# What does a PF12512 family protein ask of a nanobody?

A tyrosine on one helix of our target, a PF12512 family protein from Paraburkholderia, meets the starting nanobody's CDR1, CDR3 and framework all at once.

Target: MNQQPVAVTIAQLECAINHWRDRRPAADEDKPVLCAEARVLADVYGLLIYSGAPSVEYSTLNAMQRDALAAVLR

Starting nanobody: QLQLQESGPGLVKPSETLSLTCTVSGGSISNDYYIWGWIRQPPGKGLEWIGHIYGDGSTLYEPSLENRVTISVDTSKNQFSLKLSSVTAADTAVYYCARGNLSTFSAHRGQGTLVTVSS

A model of the two together, with the target as the first chain:
């Protein structure tokens, strides 16, 4: 009974980042600003794209990262 | 057209500080949808993430390097930089700067610059 992924892929991170950007868009100010959920996912995304890894183990994520992913994994 | 160019000394003595600059043209460094990274590839090894910095100056570093690394941004010059202190031969690598785009999910990496740590 596996209710969470073993691995989180780049595609899943992109989907989650897009979800939060759409839900909490930048203010009408001239500068785009990432919400907190998108920022903690961006930390993981940057690690993967720069290290060349296709995925990260779900167990290595912190609570904020897991919470941000929960909206997409439901 | 986005271009990233690494610059800095190609030879650094042990115990000194490795200092590199990435000059960005064809795009603004202050955009919050970008993450600006430093990567290295030691001879015969895979890519190693060193860290990244956001347009607002906040950073994340590889834990094993955290006590020796500083990444910073200079928006007036459209540049970001890497300083790695107390270098040893293990720090010899090709160093790349990079941009990740959090809206299009594209990535761009510079051509890389070899830094050799040697007496």
């Amino acid at each position: 009974m596996n209710q969470q992924p073993v691995a989180v892929t780049i595609a899943q991170l992109e989907c989650a980042i897009n979800h939060w950007r759409d839900r909490r868009p930048a203010a009408d100010e001239d500068k785009p600003v990432l919400c907190a959920e998108a920022r903690v996912l961006a930390d993981v995304y940057g690690l993967l794209i720069y290290s060349g890894a296709p995925s990260v183990e779900y167990s290595t994520l912190n609570a904020m990262q897991r919470d941000a992913l929960a909206a997409v994994l439901r | 057209q986005l271009q990233l160019q690494e610059s800095g000394p190609g030879l650094v003595k042990p115990s000194e500080t490795l200092s590199l600059t990435c000059t960005v043209s064809g795009g603004s460094i202050s955009n919050d949808y970008y993450i600006w990274g430093w990567i290295r590839q030691p001879p015969g090894k895979g890519l190693e993430w060193i860290g990244h910095i956001y347009g607002d100056g906040s950073t994340l570093y590889e834990p094993s390097l955290e006590n020796r690394v500083t990444i910073s941004v200079d928006t007036s010059k459209n540049q970001f930089s890497l300083k790695l202190s107390s270098v040893t031969a293990a720090d010899t690598a090709v160093y790349y700067c990079a941009r990740g785009n959090l809206s299009t999910f594209s990535a761009h990496r510079g051509q890389g610059t070899l830094v050799t740590v040697s007496s």

Structures and outcomes alike are computed: a modelled interface score, not an experiment, settles each comparison. Numbering is sequential along each chain, with no antibody scheme.

That tyrosine is target Y50. Elsewhere, the binder's CDR2 faces target R39 and D43, CDR3 lies against target Y45, and CDR1 reaches the loop around target P32. Each variant is made from the current lead and compared with it.

## F105V

Binder F105, in CDR3, rests against target E14, I17, N18 and Y45, and its backbone hydrogen-bonds to Y45. Will valine do?

The variant underperforms in silico and is dropped. It cannot be placed confidently on the target, but valine is probably too small to cover the ring's patch.

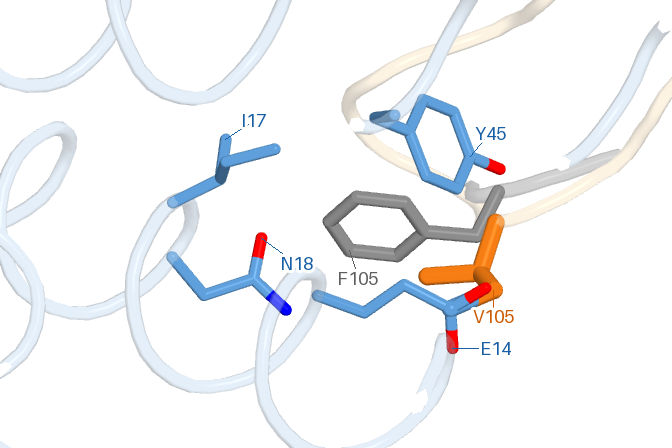
F105V beside target E14, I17, N18 and Y45, with the old side chain gray, the new one orange and target residues blue. These views use one predicted model apiece and draw its polar contacts as dashes; the text follows the consensus of the predictions, so the two can differ.

## G100D

Binder G100, in CDR3, hydrogen-bonds to target Y50 through its backbone. What happens when it gains a side chain?

Aspartate is predicted to be tolerated, without benefit, so glycine stays. D100 keeps that bond, touches target Y45 and I49, and hydrogen-bonds to Y45. Binder F105 loses its own bond to Y45, which may cancel the gain.

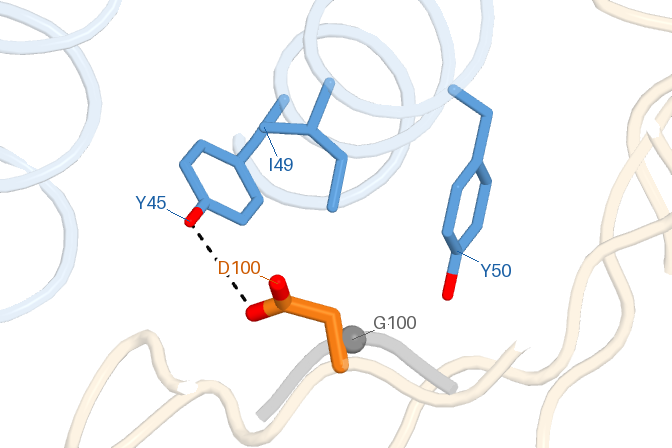
G100D with target Y45, I49 and Y50.

## D32V

In CDR1, binder D32 lies against target P32 and V33. How does valine fare there?

It is predicted to stabilize the complex, and this variant becomes the current lead. V32 keeps both contacts and adds target L34. These nonpolar residues plausibly prefer a hydrocarbon neighbour to a carboxylate, which is costly to strip of water.

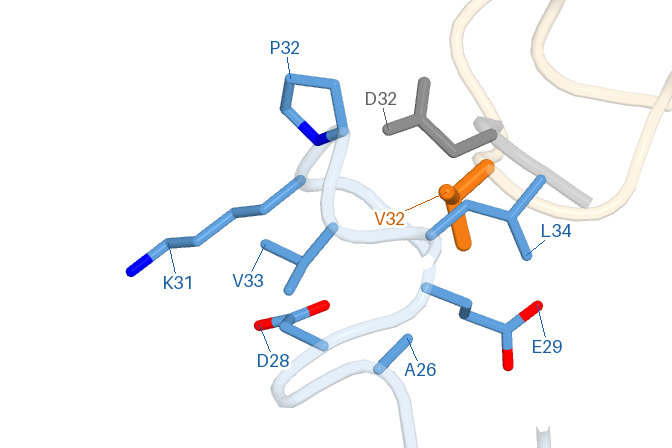
D32V at the target loop, including P32, V33 and L34.

## S58R

Binder S58, in CDR2, hydrogen-bonds to target R39. What would you expect from arginine?

The score is about level, and serine stays. R58 forms a salt bridge with target D43 and bonds to the backbone of R39, but sitting near R39's positive charge probably offsets this.

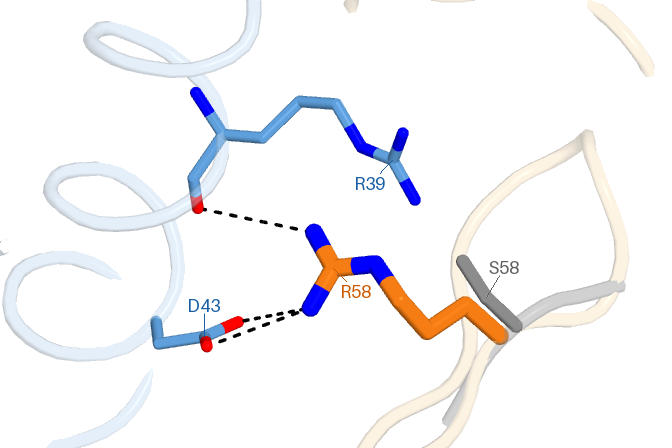
S58R with target R39 and D43.

## H52R

Binder H52, in CDR2, nestles against target D43, G46 and Y50. Does arginine suit this spot?

The mutation is predicted to be damaging and is discarded. R52 makes a salt bridge with D43 but gives up histidine's packing, while binder W49 and Y54 also lose contacts. Fit seems to matter more here than charge pairing.

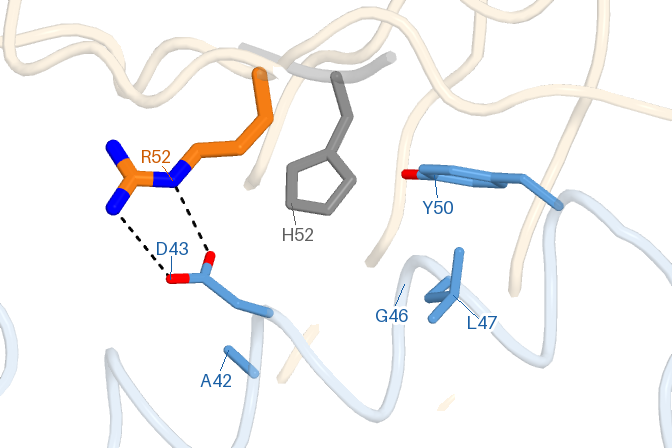
H52R among target A42, D43, G46, L47 and Y50.

## Y54H

Binder Y54, in CDR2, leans on target R39 and A42 and hydrogen-bonds to both the side chain and backbone of D43. Can a different ring stand in?

Histidine is inferior by the score, so tyrosine remains. H54 touches the same residues and bonds to R39 and D43, but misses the D43 backbone. Tyrosine's longer reach may be the difference.

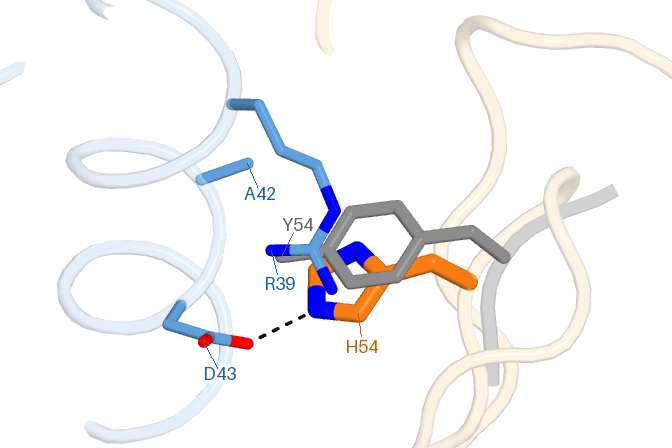
Y54H with target R39, A42 and D43.

## D56M

Binder D56, also in CDR2, forms a salt bridge with target R39. What if methionine takes its place?

This is predicted to destabilize the complex greatly, and aspartate is retained. M56 finds no lasting partner. The lost charge pair is the likely cause, and new hydrogen bonds from binder H52 and Y54 do not compensate.

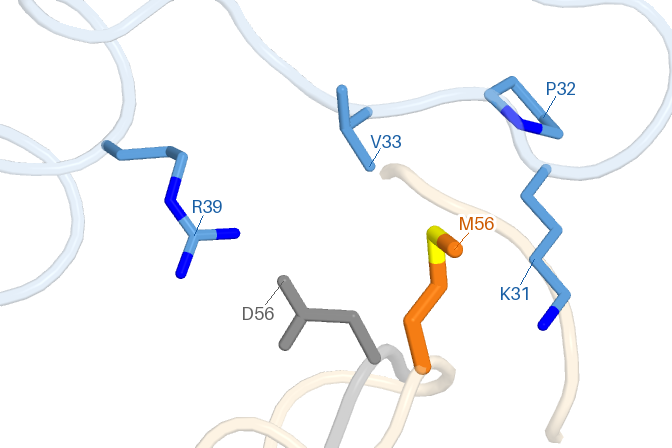
D56M near target K31, P32, V33 and R39.

## I35V

Binder I35, in CDR1, presses on target Y50 and bonds to it through the backbone. Does one carbon fewer matter?

The variant underperforms by a wide margin in silico and is set aside. V35 keeps both interactions, while binder H52 loses touch with Y50 and gains a bond to target D43. The contacts do not explain so large a drop.

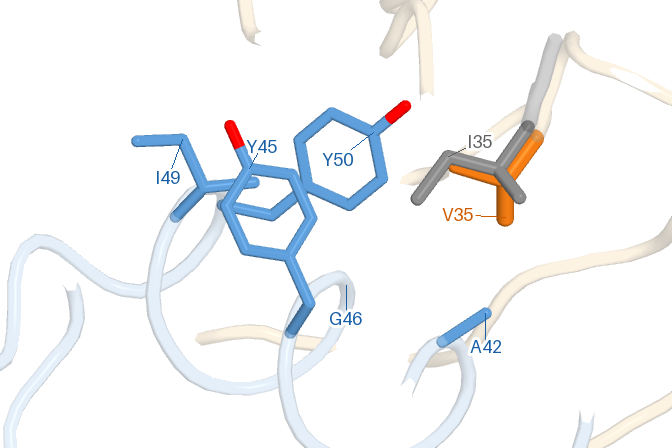
I35V with target A42, Y45, G46, I49 and Y50.

## V32Q+H52I+Y54H+T59Y

Binder V32 touches target P32, V33 and L34. In the binder's CDR2, H52 and Y54 span target R39 to Y50, while T59 has no steady contact. What comes of changing them together?

The combination is far inferior by the score, and none of it is kept. Q32 holds only target V33, and H54 loses target A42 and the D43 backbone. I52 preserves histidine's contacts, and Y59 makes none. The losses at 32 and 54 are plausible causes, but blame cannot be apportioned.

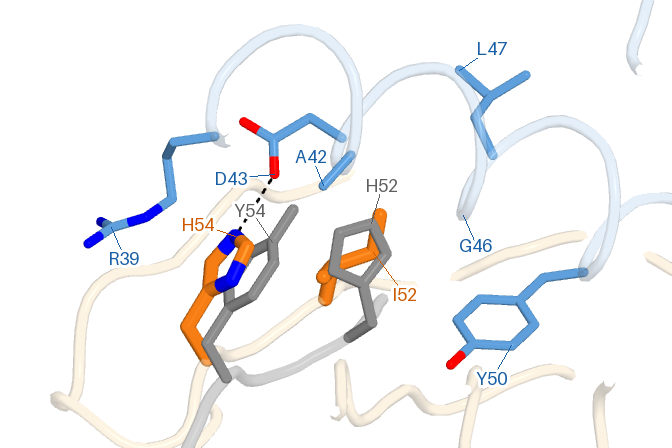
H52I+Y54H with target R39, A42, D43, G46, L47 and Y50.

## S30K

Binder S30, in CDR1, has no steady partner on the target. Would lysine find one?

The mutation is neutral in silico and is not adopted. K30 makes no lasting contact either, presumably leaving its charge in water.

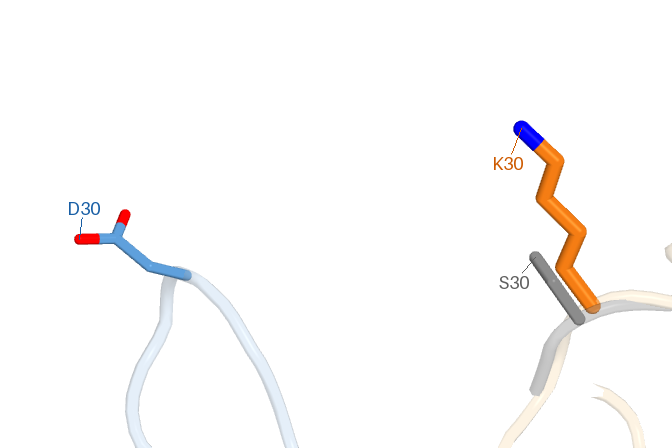
S30K near target D30.

## L102K

Binder L102, in CDR3, sits against target A42 and Y45. How does lysine behave here?

It is predicted to be severely damaging, so leucine stays. No reliable arrangement of the complex emerges, but forcing a charge onto a largely nonpolar patch is a reasonable explanation.

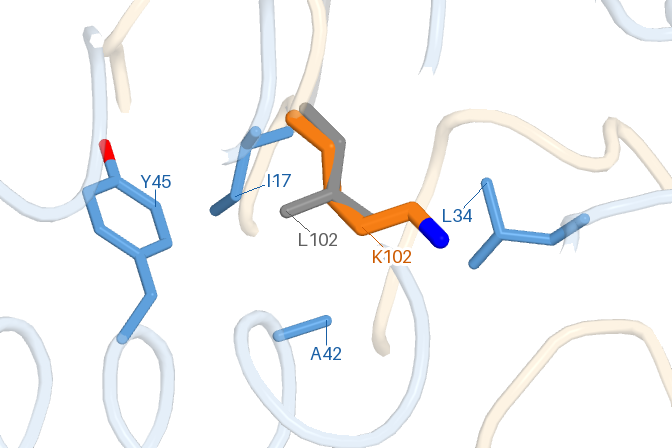
L102K laid onto the earlier design's pose, with target I17, L34, A42 and Y45.

## Y33S

Binder Y33, in CDR1, lies across target R21 and L34. What follows if it shrinks to serine?

The change is predicted to destabilize the complex and is rejected. S33 only grazes R21. Hydrogen bonds appear elsewhere, including one from binder S103 to R21, but apparently cannot replace the ring's packing.

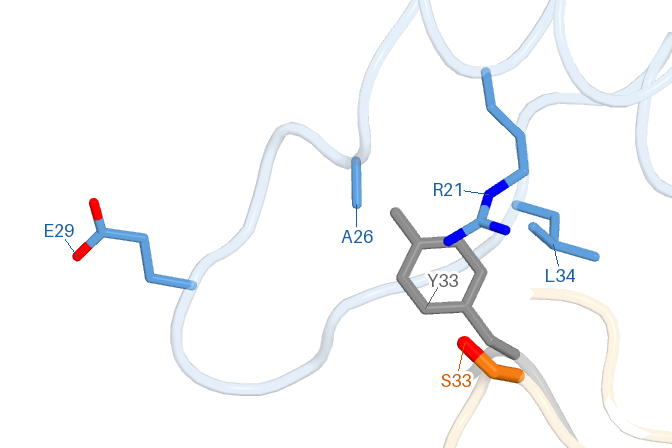
Y33S with target R21, A26, E29 and L34.

## S28Y

Binder S28, in CDR1, makes no consistent contact. Does a large aromatic residue change anything?

Tyrosine is predicted to be tolerated, no more, and the current lead stands. Y28 also fails to engage the target, which probably explains the indifference.

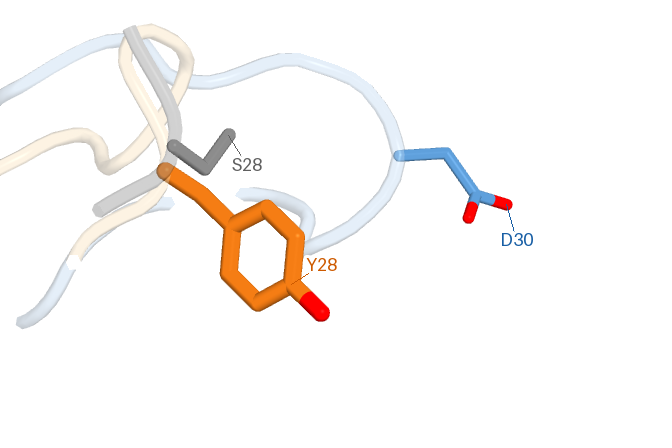
S28Y near target D30.

## N101S

Binder N101, in CDR3, merely brushes target Y45. What do you predict for serine?

This variant outperforms the current lead in silico and replaces it. S101 still hardly meets Y45, yet binder V32 now reaches target A26, binder Y54 reaches target L34, and binder L102 reaches target I17. The effect looks indirect: a smaller residue may let the loops settle closer.

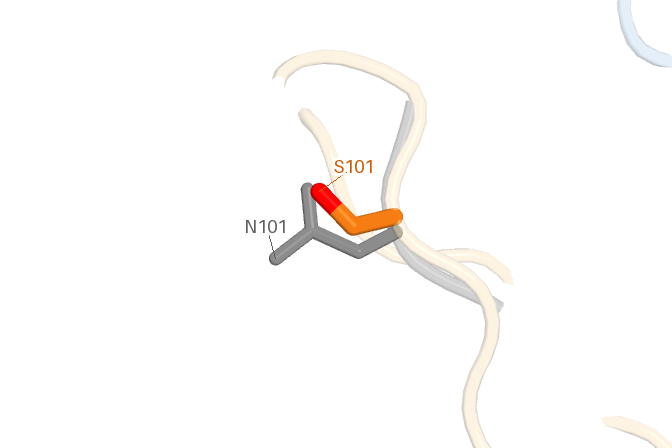
N101S, with no target residue close enough to draw.

## I35V+Y54R+R99D+S103W

Binder I35 contacts target Y45 and Y50, and binder Y54 contacts target L34, R39, A42 and D43. In CDR3, R99 skims target Y50, and S103 skims target N18 and R21. How does this set of mutations fare?

It is predicted to destabilize the complex sharply and is abandoned. R54 pairs with target D43 but loses tyrosine's packing and approaches the like charge of R39. V35 loses target Y45, D99 remains marginal, and W103 rests on target R21. Disruption around R39 may contribute, especially as binder S58 loses its bond there, but no mutation is isolated.

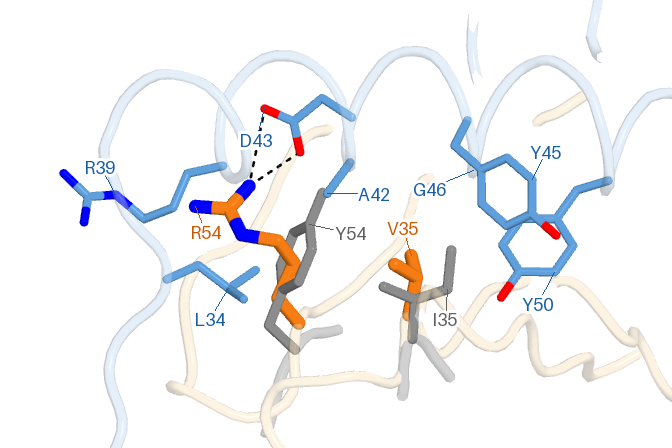
Y54R+I35V with target residues including R39, D43, Y45 and Y50.

## V32A+I35V+G100A+S103K

Binder V32 now touches target A26, P32, V33 and L34. Binder I35 lies on target Y45 and Y50 and, like binder G100, bonds to Y50 through its backbone. Binder S103 still grazes target N18 and R21. What is your guess here?

The variant is superior by the score and becomes the current lead. A32 touches target E29 and makes backbone-to-backbone hydrogen bonds with E29 and K31, while binder N31 bonds to the E29 backbone. K103 lies along target R21 and forms a salt bridge with E29. A100 adds packing against Y50, whereas V35 keeps only its backbone bond.

A new grip on the target loop may outweigh the cost of I35V, so harmful alone, or A100 may supply the packing that V35 lacks. The credit belongs to the combination.

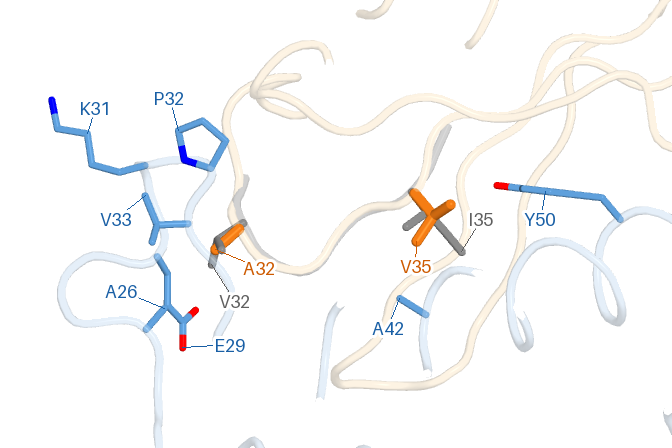
V32A+I35V with target residues including E29, K31, P32 and Y50.

## The resulting design

The best design overall carries D32A+I35V+G100A+N101S+S103K and far outperforms the starting nanobody in silico, with a confidently modelled interface.

Final nanobody: QLQLQESGPGLVKPSETLSLTCTVSGGSISNAYYVWGWIRQPPGKGLEWIGHIYGDGSTLYEPSLENRVTISVDTSKNQFSLKLSSVTAADTAVYYCARASLKTFSAHRGQGTLVTVSS

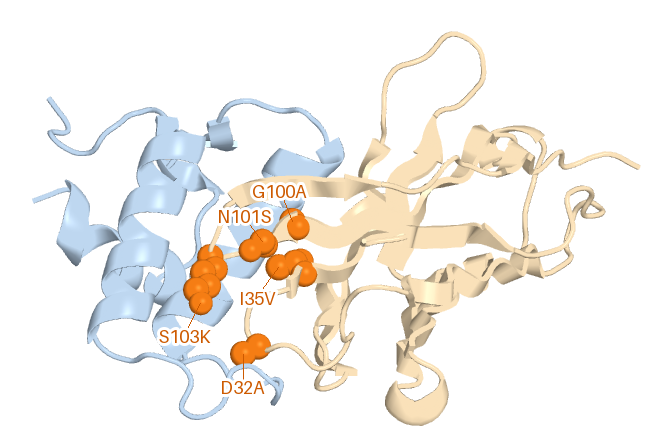
The whole final complex, with the target pale blue, the binder pale orange and side chains that differ from the start as orange spheres.

## What does this target want?

The predictions favor surrounding target Y50 with binder I39, W49, H52, A98 and A100, supported by backbone hydrogen bonds from positions 35, 98 and 100. Over target I17 and Y45, they favor substantial nonpolar side chains, as in binder L102 and F105, with serine at 101 alongside.

In CDR2, they favor histidine at 52, tyrosine at 54 reaching target D43, and aspartate at 56, although in the final model D56 rests on target P32 and no longer pairs with R39. Serine suffices at 58. At the target loop, they favor an aromatic residue at binder position 33 and a small nonpolar one at 32, with lysine at 103 facing target E29 as part of a combination.

They disfavor shrinking the rings at 33, 54 and 105, putting lysine at 102, trading close packing for a salt bridge, and shortening I35 on its own. Mutations at binder positions 28 and 30, which never engage the target, bring no predicted gain.